How do you get hold of a protein surface where greasy side chains sit right beside arginines and lysines? A binder has to cover the nonpolar parts while leaving the charges either a partner or a way out to water. That is the problem posed by this largely helical site on an ArsR family transcriptional regulator from Pseudomonadota, and we approach it with an 80-residue minibinder. The structures and binding outcomes here are all computed predictions, and none comes from an experiment.

Here is the target, which may be one domain of the protein: MNGAVIYAKTRKGLEELTHRTAAVPQKVRSILILVDGKTRCSELLQKCSFISECKEHLEWLERNGLIEAVGTTNAPGAIASDAPPIPSQAPVTISPKKALIQLAQELLGAHSGAVVQRLQDSGDEHDALVQTLERCHKLIRLSIDEKKAEQFRQRGSALLAQD

And here is the starting binder: SNRFMKEVLLYLYKDFKKELRKKLKGKGLSKSEFARILFREFLRALEKNGLYELADYVVDNVDDDEFEDDEDIERFIRSF

The predicted pose of the binder on its target:
């Protein structure tokens, strides 16, 4: 199995999900559900490391036409145009999103990755950042540390309250 | 798609619970102590494995994580 391959559900695979057949065990159904057409096989194997024999079940799904390769992770050609970087400004201030990311790194250290990812994926608008702040507060409270969650919420809210 | 997210969460939760119970066997934990550790460690495991959409689904739907029993956690997930 090639870790760079991206799998997607076939029509047969989607039809299998709508039927709760006894012929496909729940373990295999769960793996099928996780195949999203966007994730490299190597990353998918990491995501389902809870599930024993995930690689073997992915191979079975492919043999049985429930998933199919739809691409590989290619490095884009070296000529792929990134938007040209704008020279760094001479800012005294940091954007609210960047300030929140720095705060998360300061408070959470090695545990900041999931919060940083959500901040990076957030829109830059005030309302989007407020919603993301609230979700991250709850995530930190539930999975990391209640005191740090409150510090993140309080200091993050202050960063976003600037007019 | 919420139905499928719930289905995956239930499977992963039950499998994780089974493994955690083996790991903590003999530690003398009460039902509520085990449930609270279980919920926290399950959420941490989702995050560590990059299952952010599933973790968000749990976070968005939980009001109170003071579970008294692991069956309360299962009931919570089934209520999605």

The binder's first helix lies against the target's Leu17, Gln26 and Ile33. Its second reaches from the target's Phe50 to Leu142, and its third runs past Arg118 and Lys138. Each variant is compared with the working design, our best binder up to that point.

We begin with Asn49 to His, in the binder's second helix. The asparagine hydrogen-bonds to the target's Ser49 and rests against Phe50. In the model, this mutation appears to enhance binding, so it enters the working design. Histidine keeps those contacts, packs against Ser49 and adds a hydrogen bond to the backbone of the target's Gln46. The binder's Phe16 and Leu51 also settle onto Phe50. A flat, polar ring probably suits a spot that offers both an aromatic neighbor and hydrogen-bonding partners.

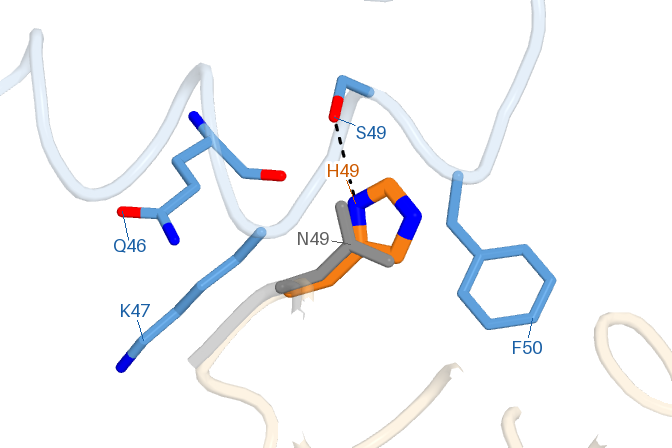
Asn49 to His, with the old side chain in gray, the new one in orange, and the target's Gln46, Lys47, Ser49 and Phe50 in blue. In every panel, a dashed line is a polar contact in that particular model; the text goes by what most predictions agree on, which may be fewer bonds.

Now take Leu43 to Thr, in the same helix. This leucine lies against the target's Leu139, Leu142 and Ser143. The mutation is predicted to be strongly affinity-reducing, and we keep leucine. Threonine makes no lasting contact, and the binder also loses His49's bond to the target's Gln46 and Asp56's salt bridge to Arg135. It is likely too short and polar to cover this patch.

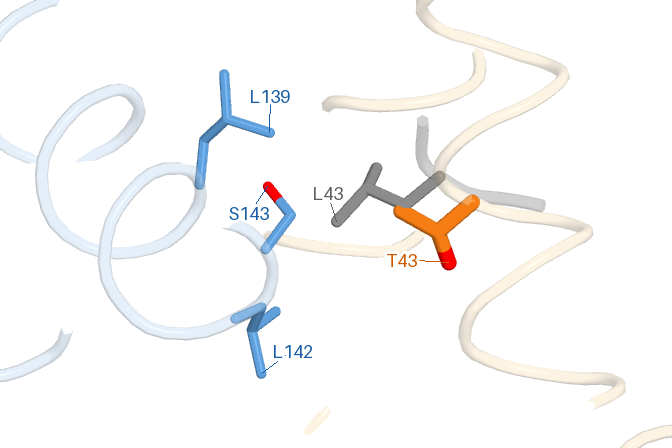
Leu43 to Thr, beside the target's Leu139, Leu142 and Ser143.

In the first helix we have Tyr11 to Trp. The tyrosine leans on the target's Gln26, Lys27 and Ile51. With tryptophan in place, predicted binding is reduced, so tyrosine stays. The larger ring touches the same residues, which means the contacts don't explain the loss. Its bulk may be awkward here.

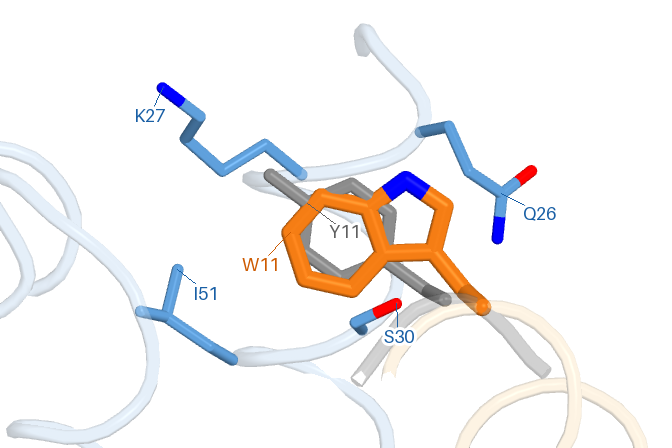
Tyr11 to Trp, with the target's Gln26, Lys27, Ser30 and Ile51.

Consider Leu43 to Glu, again replacing the leucine that covers the target's Leu139, Leu142 and Ser143. As modeled, this appears to impair binding severely, and the variant is dropped. Glutamate is longer than threonine, yet it too finds no stable contact. Together they suggest that this patch needs a nonpolar partner.

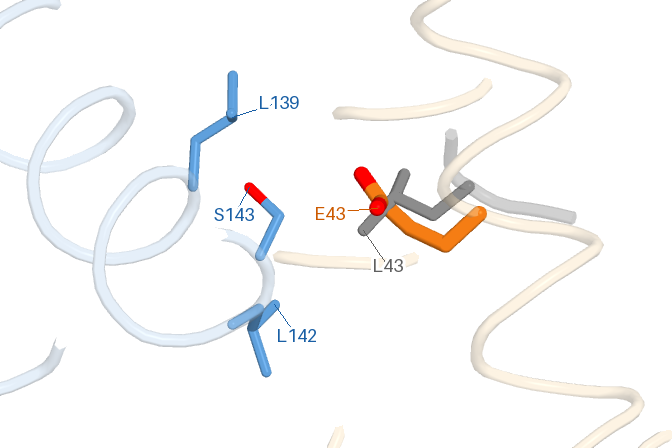
Leu43 to Glu, near the target's Leu139, Leu142 and Ser143.

Over in the third helix is Val59 to Pro. The valine packs against the target's Lys138 and Leu139, and its backbone hydrogen-bonds to Lys138. For the complex, this is computed to be an affinity-reducing change, so valine remains. Proline has no persistent contact, and the binder's Leu43 slips off the target's Leu139 and Ser143. New interactions elsewhere, including a salt bridge from the binder's Glu47 to the target's Arg135, do not compensate. Proline's rigid ring plausibly distorts the helix.

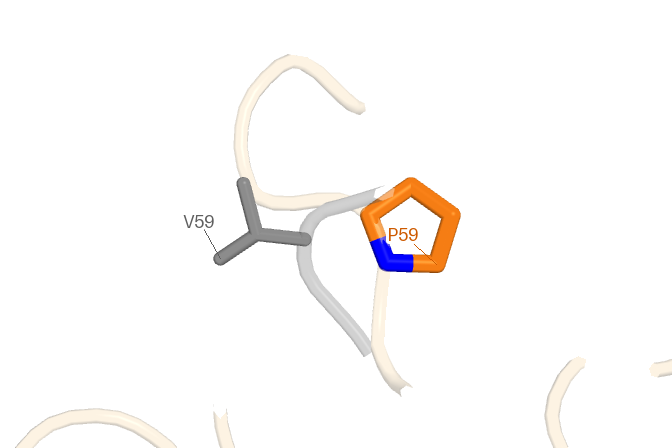
Val59 to Pro, with the old binder laid onto the new pose and no target residue near enough to draw.

One turn back along that helix comes Ala55 to Leu. The alanine only grazes the target's Arg118. With this mutation applied, binding is predicted to be enhanced, and Leu55 joins the working design. Leucine reaches the target's Leu139 and Ser143, probably filling space that a methyl group leaves empty. Its neighbors adjust: the binder's Leu43 gives up Leu139, and its Glu47 trades a salt bridge with the target's Arg118 for a hydrogen bond to His111.

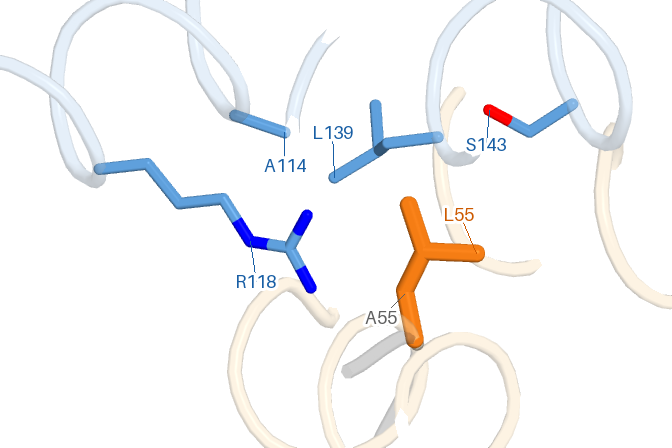
Ala55 to Leu, among the target's Ala114, Arg118, Leu139 and Ser143.

Next is Tyr11 to His, at the ring touching the target's Gln26, Lys27 and Ile51. Modeled binding appears essentially unaffected, and we retain tyrosine. Histidine preserves those contacts and also packs against and hydrogen-bonds to the target's Ser30. So a smaller ring seems sufficient, and an extra hydrogen bond need not bring a gain.

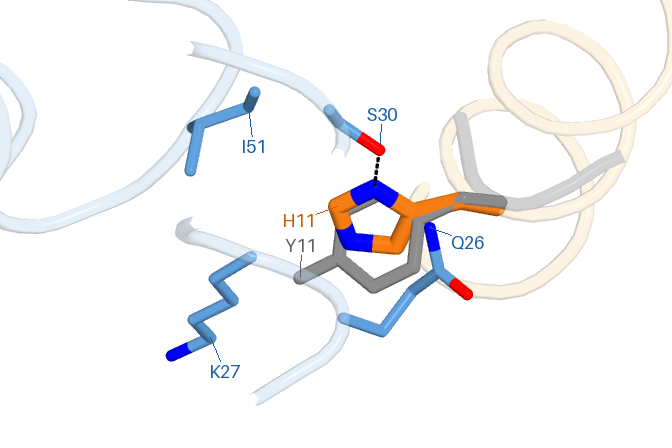
Tyr11 to His, with the target's Gln26, Lys27, Ser30 and Ile51.

What about His49 to Glu? The histidine bonds to the target's Ser49 and the Gln46 backbone, and packs against Ser49 and Phe50. This is predicted to be a strongly affinity-reducing change, so histidine stays. Glutamate holds no contact and the binder shifts, with its Phe4 leaving the target's Leu17 and Ile33 and its Glu7 parting from Arg20. Unlike asparagine or histidine, a carboxylate cannot donate a hydrogen bond, and its charge is probably unwelcome beside Phe50.

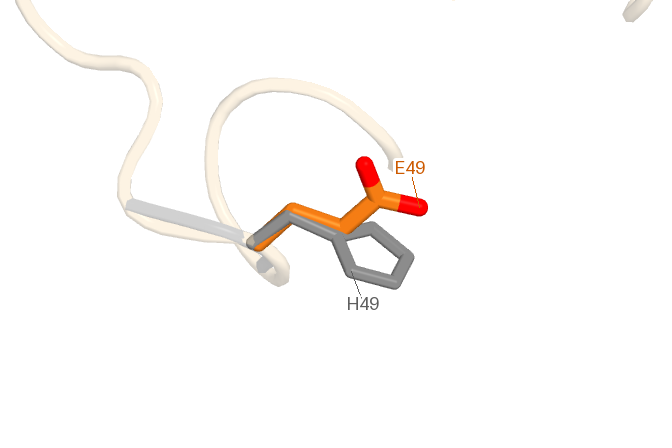
His49 to Glu, with the old binder superimposed on the new pose and no target residue close enough to show.

Also in the second helix is Glu47 to Arg. The glutamate hydrogen-bonds to the target's His111 and packs against it and Ile144. With the charge reversed, binding is expected to be roughly maintained, and the working design is unchanged. Arginine makes the same contacts, plus a hydrogen bond to the backbone of the target's Ser143. The sign of the charge seems to matter little here.

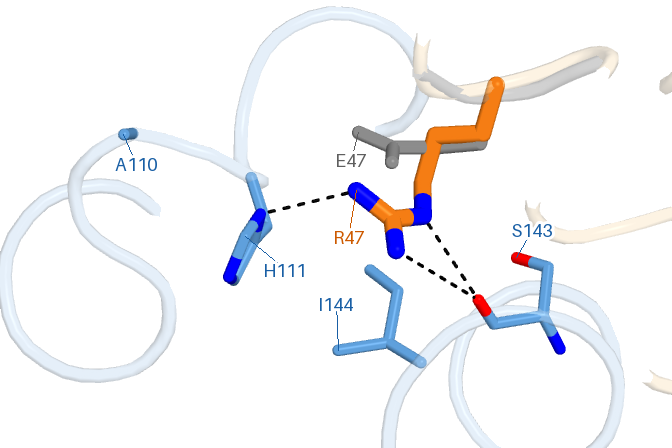
Glu47 to Arg, beside the target's Ala110, His111, Ser143 and Ile144.

Then there is Glu47 to Pro, replacing that same partner of the target's His111 and Ile144. In the model it appears to impair binding greatly, and we discard it. Proline merely brushes the target's Ser143, and the binder adopts a different pose. Lacking a backbone amide hydrogen, proline likely disrupts the second helix.

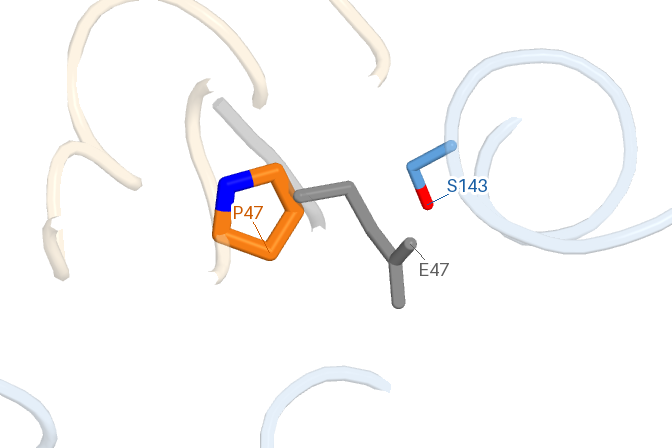
Glu47 to Pro, with the old binder laid onto the new pose and the target's Ser143 drawn.

Near the binder's amino terminus we have Phe4 to Leu. The ring covers the target's Leu17 and Ile33. This mutation is computed to be about affinity-neutral, and phenylalanine is kept. Leucine holds Ile33 but loses Leu17, while the binder's Arg44 loses a hydrogen bond to the target's Ile144 backbone. A smaller hydrophobic group is apparently enough.

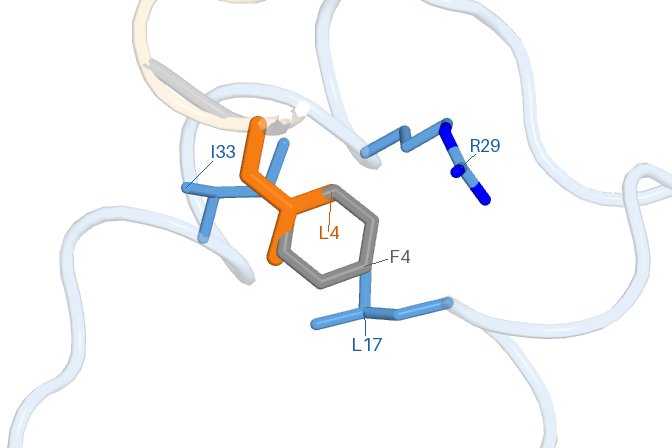
Phe4 to Leu, with the target's Leu17, Arg29 and Ile33.

We return to the glutamate that touches the target's His111 and Ile144, with Glu47 to Ile. Predicted binding is about maintained, so glutamate stays. Isoleucine just skims the target's Ala114, Leu139 and Ser143, and the binder's Arg44 swaps packing on Ser143 for a hydrogen bond to its backbone. The bond to His111 therefore looks dispensable.

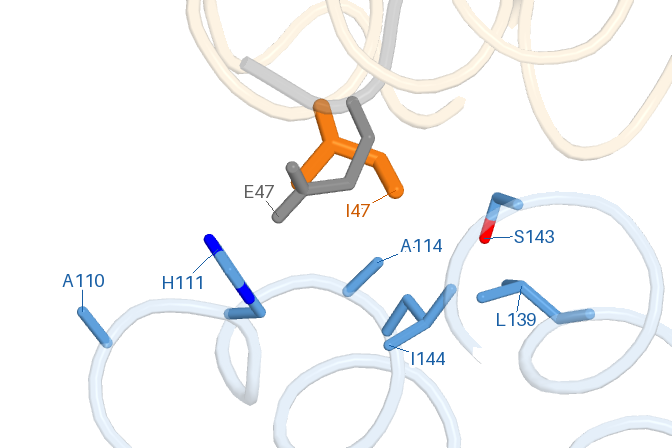
Glu47 to Ile, among the target's His111, Ala114, Leu139, Ser143 and Ile144.

Now consider Val59 to Asp. In the working design, valine packs against the target's Lys138, Leu139 and Leu142, with its backbone bonded to Lys138. As modeled, the mutation appears to impair binding sharply, and it is set aside. Aspartate retains only the packing on Lys138. You might hope for a salt bridge, but none forms. As with proline, losing the cover over the target's leucines is the likely cost.

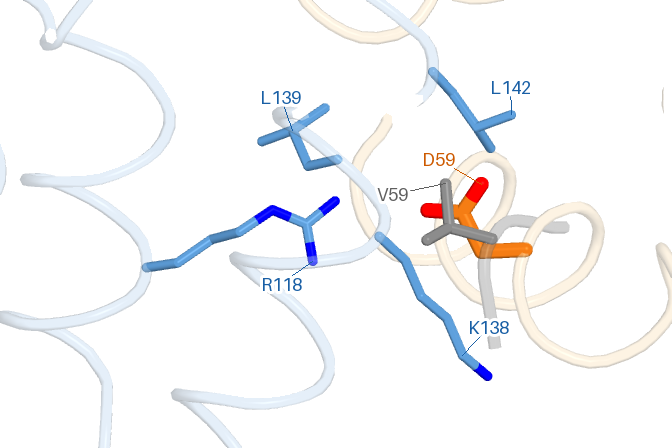
Val59 to Asp, near the target's Arg118, Lys138, Leu139 and Leu142.

Close by is Asp56 to Ser. This aspartate forms a salt bridge with the target's Arg118. The mutation is predicted to be affinity-enhancing, and it goes into the working design. Serine hydrogen-bonds to Arg118 instead, and the binder's Arg44 loses its bond to the target's Ile144 backbone. These contacts don't explain the gain, though a neutral side chain may be easier to strip of water.

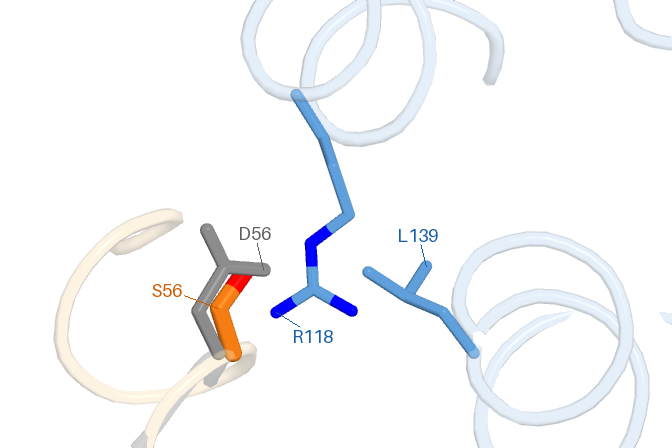
Asp56 to Ser, with the target's Arg118 and Leu139.

Take Glu47 to Asp, which shortens the side chain lying against the target's His111 and Ile144. With it applied, predicted binding is reduced, and we keep glutamate. Aspartate still bonds to His111 but no longer packs there or on Ile144, and the binder's Leu55 loses the target's Leu139, although hydrogen bonds appear elsewhere. Since isoleucine is tolerated without that packing, aspartate's poor fit to a helix may matter more.

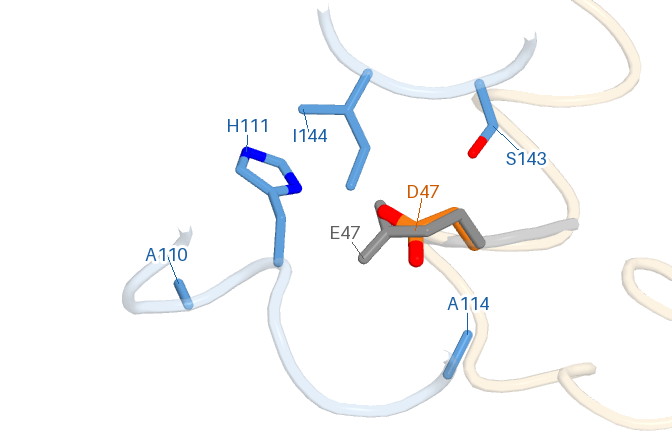
Glu47 to Asp, beside the target's His111, Ala114, Ser143 and Ile144.

In the third helix we have Asp60 to Val. This aspartate now supplies a salt bridge to the target's Arg118. In the model, the mutation appears to impair binding, so aspartate remains. Valine makes only glancing contact with the target's Arg118 and Lys138, and the binder's Ser56 loses its bond to Arg118. That arginine probably needs an acidic partner to hold it in place.

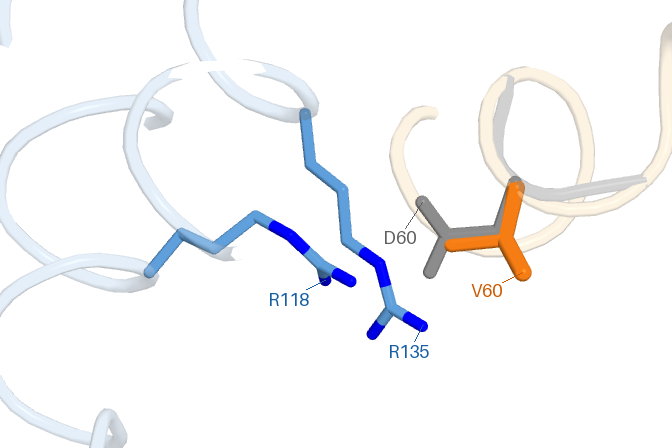
Asp60 to Val, with the target's Arg118 and Arg135.

The best design, then, carries Asn49 to His, Ala55 to Leu and Asp56 to Ser. It is predicted to bind far better than the starting binder, with a confidently modeled interface.

Here is its sequence: SNRFMKEVLLYLYKDFKKELRKKLKGKGLSKSEFARILFREFLRALEKHGLYELLSYVVDNVDDDEFEDDEDIERFIRSF

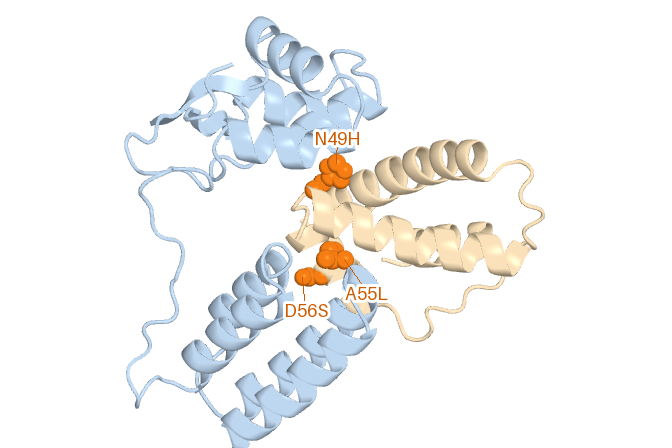
The whole final complex, with the target in pale blue, the binder in pale orange and the mutated side chains as orange spheres.

So what does this target want? The predictions favor nonpolar cover for its Leu139, Leu142 and Ser143, supplied by the binder's Leu43, Leu55 and Val59. They favor histidine at binder position 49, packing on the target's Phe50 and hydrogen-bonding beside it. For the target's Arg118, they prefer a small neutral partner at binder position 56 and an acid at 60.

Elsewhere on the binder there is more freedom. Position 4 accepts phenylalanine or leucine, position 11 tyrosine or histidine, and position 47 glutamate, arginine or isoleucine. The predictions argue against tryptophan at 11, threonine at 43, aspartate at 47 and proline at 47 or 59. And however basic the surrounding surface looks, they favor keeping acids out of binder positions 43, 49 and 59, which face the target's nonpolar side chains.